An antibody Fv against a bacterial response regulator receiver protein

The starting design was an antibody Fv that sat across a patch of helices, loops and strand on its target, a bacterial response regulator receiver protein.

Target sequence: MRILYVEDNPELRETIGMLLEGEGHEVVSCASAEEALELDAQQAFDLLVSDVSLPGLSGTDLARRLLEGDPLRWVVLCSGYDLGMYPAAWGPNVRTLLKPFDLEELEQLLGSINDAVAPPAAGA

Starting Fv: VH: EVQLQQSGAELVRPGSSVKISCKGSGYDFTEGVMNWVKQRPGQGLEWIGQISPGLGYTNYNGKFKGKATLTADKSSSTAYMQLSSLTSEDSAVYFCASLFYEDEVEFRFWGQGTSVTVSS VL: DIVLTQSPASLTVSLGQRATISCRASESLLKYNNNYLHWYQQKPGQPPKLLIYRASNLESGIPARFSGSGSRTDFTLTINPVEADDVATYYCQQDYTVSVTFGGGTKLEIK

Predicted starting complex, target first:
């Protein structure tokens, strides 16, 4: 998958970004929702993965803005508190991860999303 | 203070449509999720569906697909439910109930209910 | 859809006694550390009133004689001691999925 990853902590951003690339994803990382909006306007992404707690616009604000333009967009929100079913009311492809989550949780979620966005190649 | 104010009682004929409203105040209407619940006389609660007013995204109970249509007007902070092809089975009290962001609980805030009576 | 089965359908208790209402879910409602099961009280002519959220959390303004317990598929609402004001119908509700469902209700009466 081509993933837009939004995380304001530079060490986490680098570490998780490298782990996701190691799993075969193409990852574009940024530190803020504002930068993510600019990147999304310039490039196509299969998935947004965003921390909710960001400087400036929150990850939830970011998700809502991107969902206004594409209601079927895949979004994973990473939160330090339980968002309940609130984000699921925004679209069919919105998911959450509660911090702290382990890498297995993240891998399992992304694997299921990858299966949904990457159907078998035509003519294979 | 969060308040959900519903429109008044409706008396309607079979086969017609009705549109009832729920005005939300005391919170950011566009960040909430408005739910609709049906209750027939002497019976339990039945979820109809929900709308995210900021996005226009809706989810319906399959039983109410084709019966109920949920809309919202952000400028007036008002959610609407239209019921079509009315029959006596649609005679009920209809509640709106708001879910909104973060530490808030599902259906903490309820409207007062709107009675719909379908009679020939 | 997740089916919620409440029992009993009707319950009669004496003032000052303990009332126990059960709700069983067809699937686990546990996600992270939260069970997505809520309890409501409804009196005739009124909207439902939230009592307990996420299985065990007492809503602000609700008397401490109401409590919730349980996890995954089996949940209990306890009223102890029962007072005259508690005559009502009680519903459990889940929002573990976006497809919200309610239990069938339990009518509490005082003899």
């Amino acid at each position: 998958m081509r993933i837009l990853y939004v995380e304001d902590n530079p060490e986490l951003r680098e570490t998780i970004g490298m782990l996701l690339e190691g799993e075969g994803h193409e990852v574009v990382s940024c530190a803020s929702a504002e930068e993510a909006l600019e990147l999304d306007a310039q490039q196509a992404f299969d998935l947004l993965v965003s921390d909710v707690s960001l400087p400036g616009l929150s990850g939830t604000d970011l998700a809502r803005r991107l969902l206004e333009g594409d209601p079927l967009r895949w979004v994973v929100l990473c939160s330090g508190y339980d968002l309940g079913m609130y984000p699921a009311a925004w679209g069919p492809n919105v998911r959450t991860l509660l911090k702290p989550f382990d890498l297995e949780e993240l891998e399992q979620l992304l694997g299921s999303i990858n299966d949904a966005v990457a159907p078998p190649a035509a003519g294979a | 203070e969060v308040q959900l104010q519903q429109s008044g009682a409706e008396l309607v004929r079979p086969g017609s449509s009705v549109k009832i409203s729920c005005k939300g105040s005391g919170y950011d209407f566009t960040e909430g999720v408005m739910n609709w619940v049906k209750q027939r006389p002497g019976q339990g609660l039945e979820w109809i569906g929900q709308i995210s007013p900021g996005l226009g995204y809706t989810n319906y109970n399959g039983k109410f697909k084709g019966k109920a249509t949920l809309t919202a007007d952000k400028s007036s902070s008002t959610a609407y439910m239209q019921l079509s092809s009315l029959t006596s089975e649609d005679s009920a009290v209809y509640f709106c109930a708001s879910l909104f962001y973060e530490d808030e609980v599902e259906f903490r805030f309820w409207g007062q209910g709107t009675s719909v009576t379908v009679s020939s | 859809d997740i089916v919620l089965t409440q029992s009993p359908a009707s319950l009669t208790v004496s003032l000052g006694q303990r009332a126990t209402i059960s709700c069983r879910a067809s699937e686990s409602l546990l996600k992270y550390n939260n069970n997505y099961l809520h309890w409501y009280q409804q009196k005739p002519g009124q909207p439902p009133k939230l009592l307990i959220y996420r299985a065990s959390n007492l809503e602000s303004g609700i008397p401490a004689r109401f409590s919730g317990s349980g996890s995954r598929t089996d949940f209990t609402l306890t009223i102890n001691p029962v007072e005259a004001d508690d005559v009502a119908t009680y519903y459990c509700q889940q929002d573990y999925t976006v497809s919200v469902t309610f239990g069938g209700g339990t009518k509490l009466e005082i003899k």

The structures were predicted, and every effect was judged by comparing modelled interfaces, so nothing here was measured. Numbering runs sequentially along each chain and follows no antibody scheme.

Heavy-chain Val33, Leu99 and Tyr101 gathered around target Tyr86. Heavy-chain Leu55 lay against target Arg64, Leu67, Glu68 and Trp90, while heavy-chain Tyr57 covered target Ala89 through Pro92 and heavy-chain Glu31 paired with target Arg64. Light-chain Asn34 and Tyr36 hydrogen-bonded to target Asp82, and light-chain Tyr32 rested on target Leu98.

The first candidate was heavy-chain Asp103→Glu + Phe107→Gln, at two CDR-H3 positions that had no lasting contact with the target. It was a far better predicted binder and became the incumbent, the design on which further mutations were made. Neither new residue engaged the target, but heavy-chain Tyr101 left target Thr60 to lie against Tyr81 and hydrogen-bond to the backbone of Asp82 and Leu83. One or both mutations probably acted indirectly, by changing how the loop presented that tyrosine.

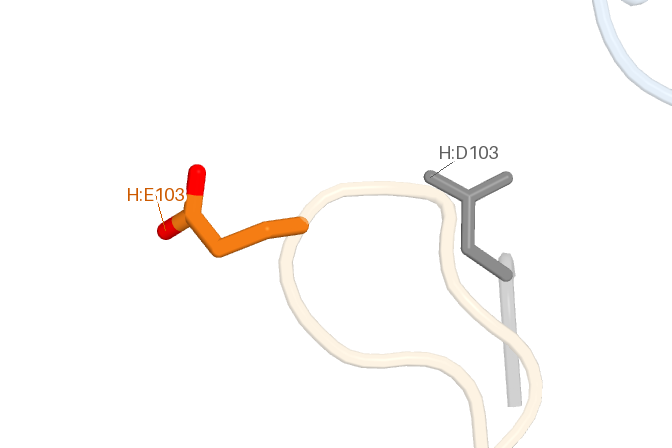
Heavy-chain Asp103→Glu, with the old binder laid onto the new pose and no target residue near enough to draw; close-ups show old side chains in gray, new ones in orange and target residues in blue. These views use one predicted model apiece and draw its polar contacts as dashes; the text counts only contacts that most of the models share.

Next came heavy-chain Val33→Ile + Tyr57→Trp. The CDR-H1 valine had touched target Tyr86 and Ala89, and the CDR-H2 tyrosine target Ala89 through Pro92. This was a poorer predicted binder than the incumbent. Isoleucine kept the valine's partners, while tryptophan traded target Ala89 for Pro71. Contacts also appeared elsewhere, with target Met85, Tyr86 and Ala88. The extra bulk may have fitted less well, though neither mutation could be singled out.

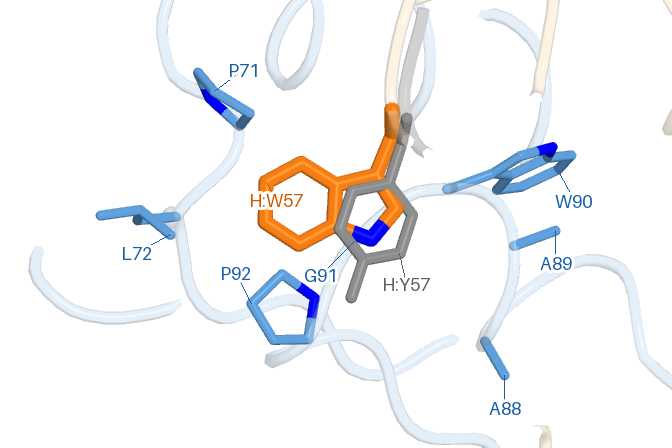
Heavy-chain Tyr57→Trp beside target Pro71, Leu72 and Ala88 through Pro92.

Heavy-chain Val33→Ala + light-chain Tyr32→Met changed the same valine and a CDR-L1 tyrosine that, in the incumbent, touched target Leu98 and hydrogen-bonded to the backbone of Thr96. The result was a far poorer predicted binder. It could not be placed reliably on the target, so its contacts were unreadable. Trimming a hydrophobic side chain while removing a ring and its hydroxyl plausibly loosened both chains' hold.

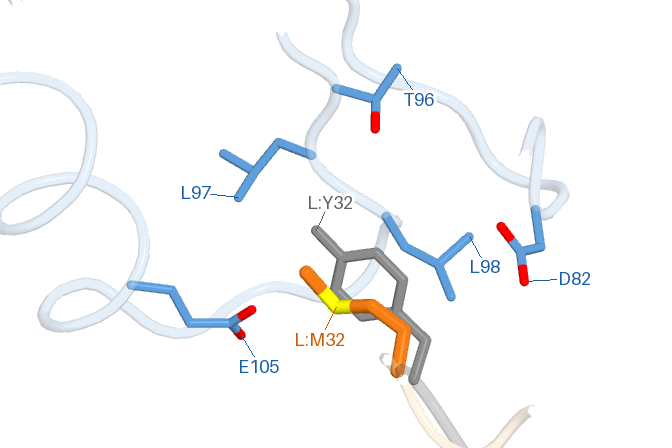
Light-chain Tyr32→Met, laid onto the earlier pose, with target Asp82, Thr96 through Leu98 and Glu105.

Light-chain Tyr32→Leu then altered that partner of target Thr96 and Leu98 alone. It made a poorer predicted binder, and the tyrosine stayed. Leucine still reached target Leu98 but lost the hydrogen bond, and new contacts elsewhere with target Met85, Tyr86 and Ala88 did not compensate. Hydrophobicity alone seemed insufficient beside this strand, where tyrosine offered both a flat ring and a polar tip.

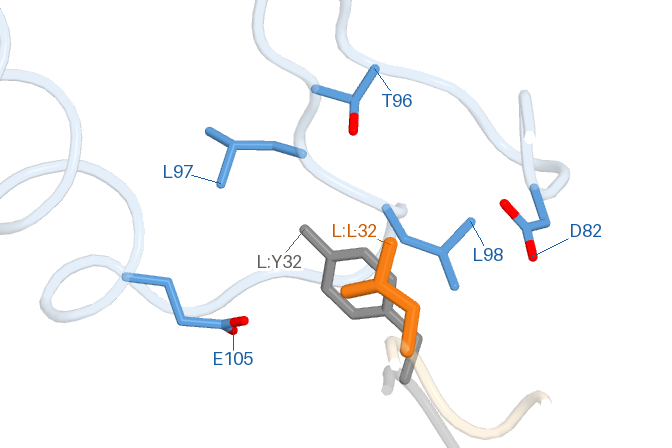
Light-chain Tyr32→Leu with target Asp82, Thr96 through Leu98 and Glu105.

Light-chain Tyr36→Val replaced another CDR-L1 tyrosine, which had hydrogen-bonded to target Asp82 and lain over Gly84. This candidate was a much poorer predicted binder, with no dependable placement on the target. Glycine leaves the backbone open for a ring to lie close, and a short, branched valine could probably neither cover that surface nor satisfy the neighbouring carboxylate.

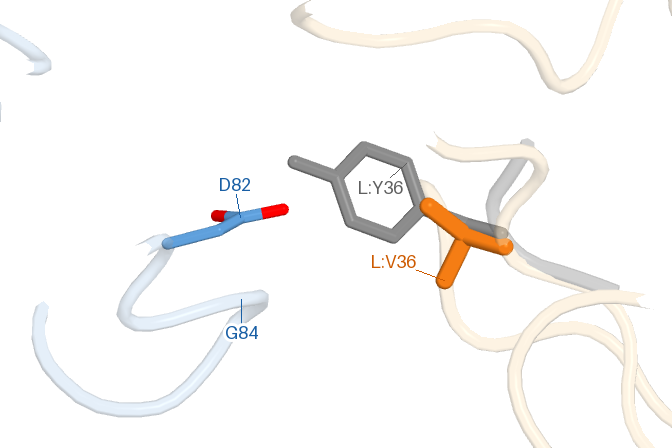
Light-chain Tyr36→Val with target Asp82 and Gly84.

Heavy-chain Glu104→Phe + light-chain Tyr36→Arg changed that tyrosine together with a CDR-H3 glutamate that had leaned against target Tyr81. The pair gave a far poorer predicted binder, again without a trustworthy pose. Arginine might in principle have paired with target Asp82, but a complementary charge still needs suitable geometry. Loss of the tyrosine would fit the valine result, although the phenylalanine may also have contributed.

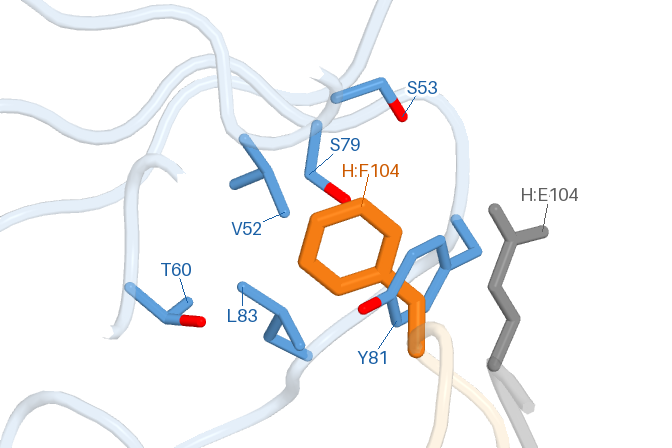
Heavy-chain Glu104→Phe, laid onto the earlier pose, near target residues including Thr60, Tyr81 and Leu83.

Heavy-chain Pro53→Asn changed a CDR-H2 residue that had made no persistent contact with the target. It produced a far better predicted binder, which took over as the incumbent. The asparagine also stayed off the target, but heavy-chain Phe100, in CDR-H3, now settled against target Tyr86. Releasing proline's backbone constraint may have let the loops seat differently, although the contacts alone did not establish a cause.

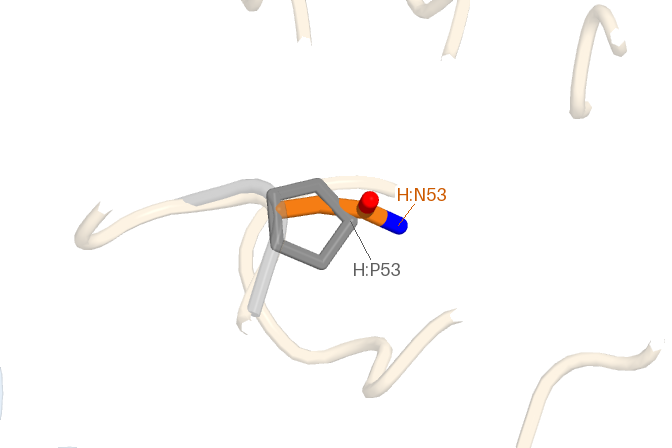
Heavy-chain Pro53→Asn, with no target residue close enough to draw.

Light-chain Asp95→Ser + Tyr96→Arg involved two CDR-L3 residues that only grazed target Met85. The candidate was about as good a predicted binder as the new incumbent, which was retained. Both replacements remained at the fringe of target Met85, and heavy-chain Phe100 lost its contact with target Tyr86. These positions were probably too peripheral for even a substantial change of charge to matter.

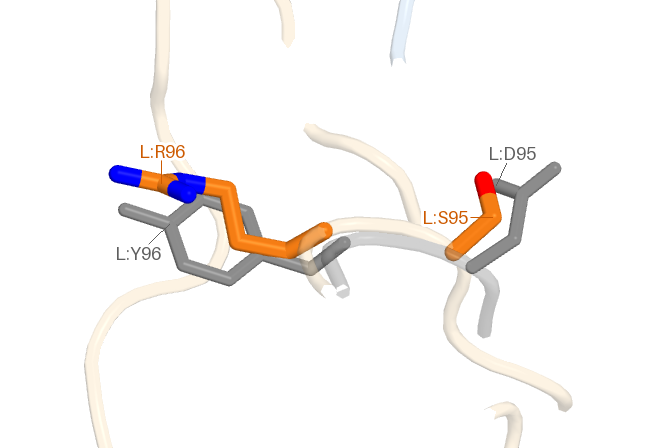
Light-chain Asp95→Ser + Tyr96→Arg, with no target residue within drawing distance.

Heavy-chain Glu31→Lys reversed a charge in CDR-H1. The glutamate had formed a salt bridge with target Arg64, sat near the like-charged Asp61 and hydrogen-bonded through its own backbone to Tyr86. The mutant was neither a better nor a poorer predicted binder and was not kept. Lysine preserved the backbone bond but put a positive charge near target Arg64. With both charges on this target helix, either side chain met some repulsion, which may explain the tie.

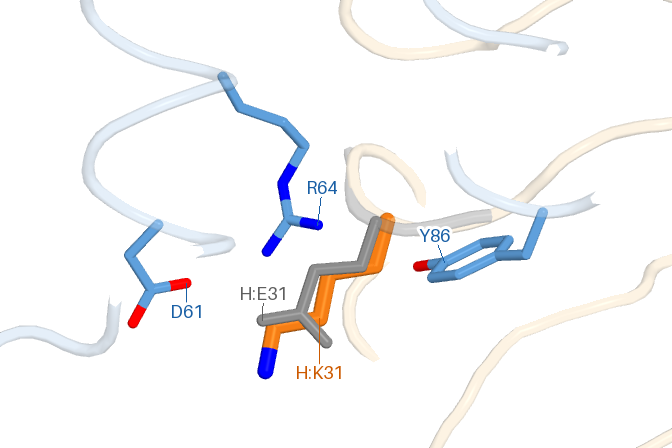
Heavy-chain Glu31→Lys with target Asp61, Arg64 and Tyr86.

Heavy-chain Val105→Ile enlarged a CDR-H3 residue that had no regular partner on the target. It yielded a comparable predicted binder, leaving the incumbent in place. Isoleucine found no partner either, so the added carbon presumably had nothing to contribute at the interface.

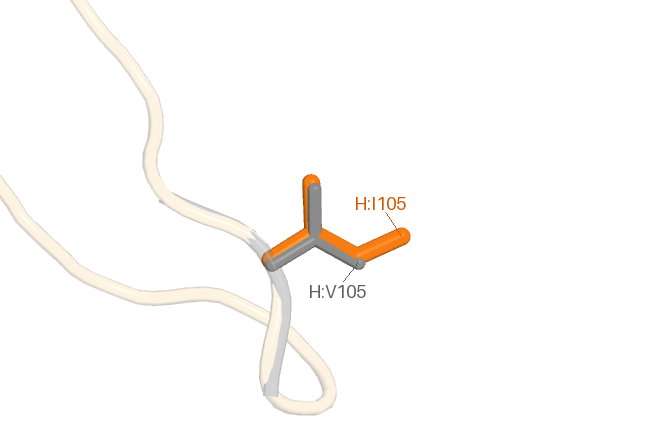
Heavy-chain Val105→Ile, with no target residue near enough to show.

Heavy-chain Leu99→Pro replaced a CDR-H3 leucine that had pressed against target Tyr86. This was a far poorer predicted binder. Proline hardly reached that ring, and other contacts went too: heavy-chain Phe100 with target Tyr86, light-chain Val98 with target Met85, and the packing of light-chain Tyr36 against target Asp82. Such widespread losses suggested that proline had distorted the loop as well as removing a useful side chain.

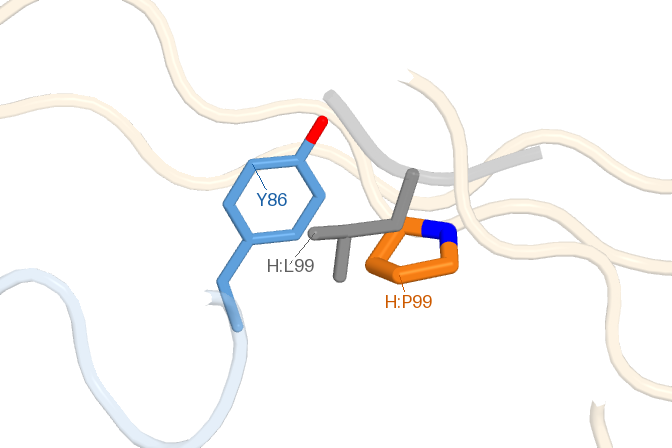
Heavy-chain Leu99→Pro beside target Tyr86.

Heavy-chain Tyr57→Ser + Asn59→Ala shrank the ring covering target Ala89 through Pro92 and a CDR-H2 neighbour that had brushed target Ala89. A much poorer predicted binder resulted. Serine hydrogen-bonded to the backbone of target Ala89 and Trp90, while the new alanine had no stable partner. Packing was also lost between heavy-chain Glu31 and target Arg64, and between heavy-chain Phe100 and target Tyr86. The new bonds apparently could not replace a broad aromatic surface, though the two mutations were not tested apart.

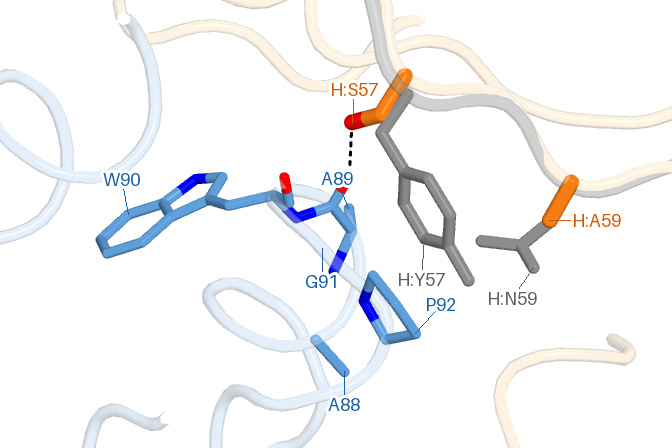
Heavy-chain Tyr57→Ser + Asn59→Ala with target Ala88 through Pro92.

Heavy-chain Gln50→Val changed a CDR-H2 residue in only marginal contact with target Ala89. As a predicted binder it was roughly level with the incumbent and was not carried forward. The new valine did not engage the target, light-chain Val98 shifted from target Ala88 to Ala89, and heavy-chain Phe100 came away from target Tyr86. The glutamine seemed to contribute little.

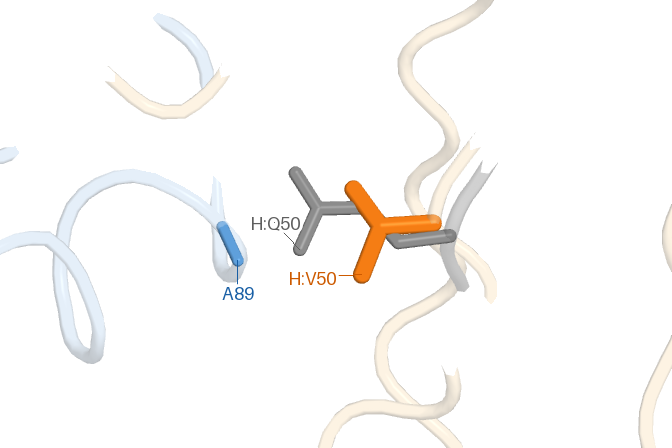
Heavy-chain Gln50→Val near target Ala89.

In heavy-chain Ser52→Phe + Asn59→Leu, the CDR-H2 serine had sat against target Trp90 and the asparagine at the edge of Ala89. The combination was a far poorer predicted binder, and no reliable pose emerged. A phenyl ring may have been too large for the serine's space, but no clash could be confirmed, and the leucine could have played a part.

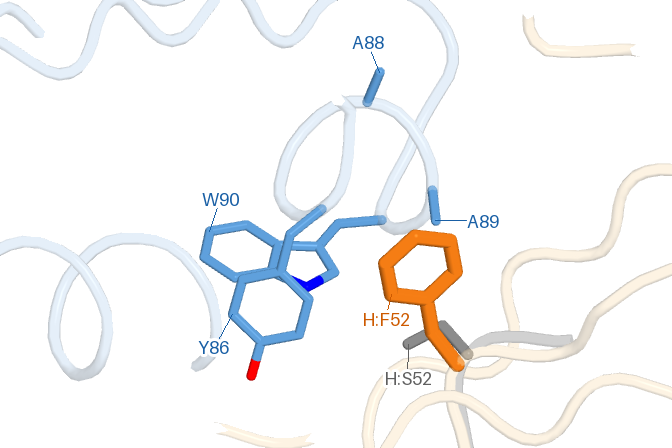
Heavy-chain Ser52→Phe, laid onto the earlier pose, with target Tyr86, Ala88, Ala89 and Trp90.

Heavy-chain Phe100→Asn removed the CDR-H3 ring that met target Tyr86 in the incumbent. The candidate was a poorer predicted binder. Asparagine only skimmed the tyrosine, suggesting that a larger nonpolar side chain suited the site. That contact had disappeared in other candidates without a penalty, however, so the phenylalanine may also have supported its own loop.

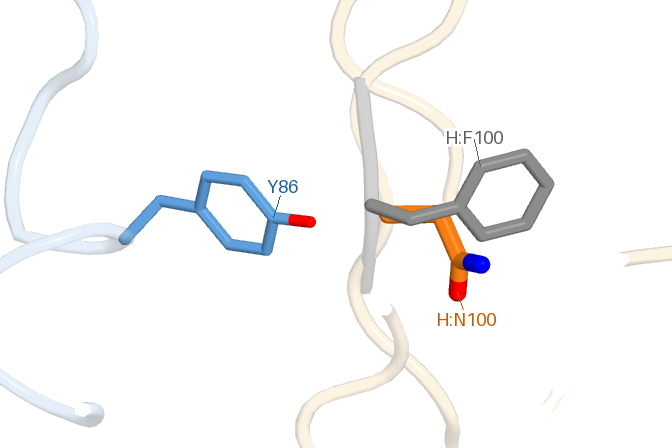
Heavy-chain Phe100→Asn beside target Tyr86.

Heavy-chain Glu31→Ile + Tyr57→Leu replaced the salt-bridge partner of target Arg64 and the ring over target Ala89 through Pro92. It gave a poorer predicted binder. Isoleucine kept contact with target Arg64 and the backbone bond to Tyr86, without the salt bridge, while leucine covered target Ala89 through Gly91 but missed Pro92. Since lysine had given up the salt bridge at no evident cost, the missing ring was the likelier cause, though it was not isolated.

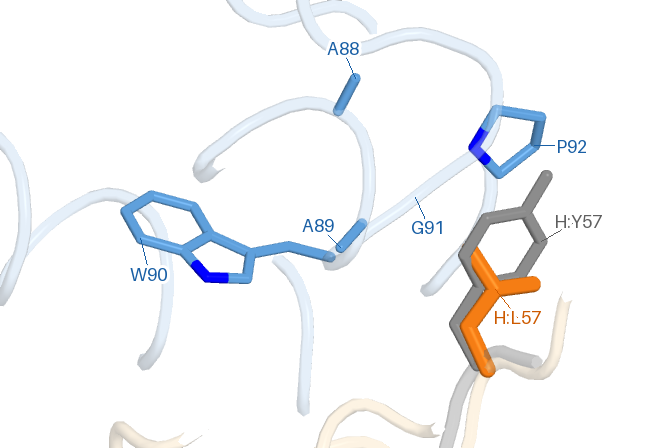
Heavy-chain Tyr57→Leu with target Ala88 through Pro92.

The best design overall carried heavy-chain Pro53→Asn + Asp103→Glu + Phe107→Gln. It was a far better predicted binder than the start, with a confidently modelled interface.

Final Fv: VH: EVQLQQSGAELVRPGSSVKISCKGSGYDFTEGVMNWVKQRPGQGLEWIGQISNGLGYTNYNGKFKGKATLTADKSSSTAYMQLSSLTSEDSAVYFCASLFYEEEVEQRFWGQGTSVTVSS VL: DIVLTQSPASLTVSLGQRATISCRASESLLKYNNNYLHWYQQKPGQPPKLLIYRASNLESGIPARFSGSGSRTDFTLTINPVEADDVATYYCQQDYTVSVTFGGGTKLEIK

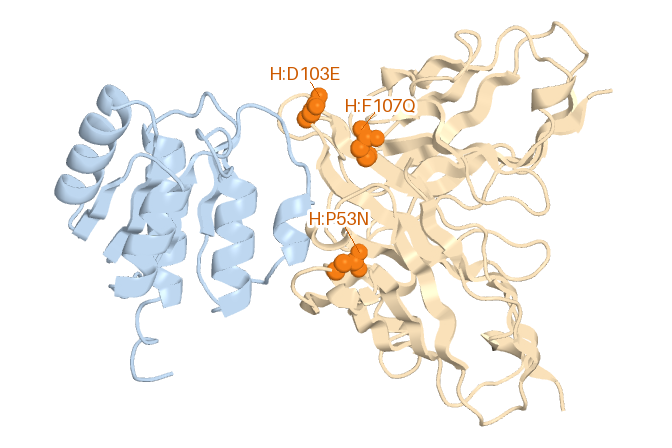
The whole final complex, with the target in pale blue, the binder in pale orange and the side chains that differ from the start as orange spheres.

For this target, the predictions favoured a hydrophobic, aromatic surround for its Tyr86, built from heavy-chain Val33, Leu99, Phe100 and Tyr101, with the last also bonding to the target backbone at Asp82 and Leu83. They favoured tyrosine at light-chain 32, beside target Leu98, and especially at light-chain 36, which covered target Gly84 and joined light-chain Asn34 and Arg54 around target Asp82. Near target Trp90, the preferred arrangement had a small heavy-chain Ser52 and an aromatic Tyr57, both inferred only from paired mutations, alongside the untested heavy-chain Leu55.

The predictions argued against proline at heavy-chain 99, a small polar residue at heavy-chain 100, aliphatic replacements for the contacting tyrosines and, less certainly, extra bulk near target Ala89 and Trp90. They tolerated charge changes at heavy-chain 31 and light-chain 95 and 96. What they favoured most was keeping the contact residues while changing heavy-chain loop positions outside the interface, probably because those positions governed how the contact residues met the target.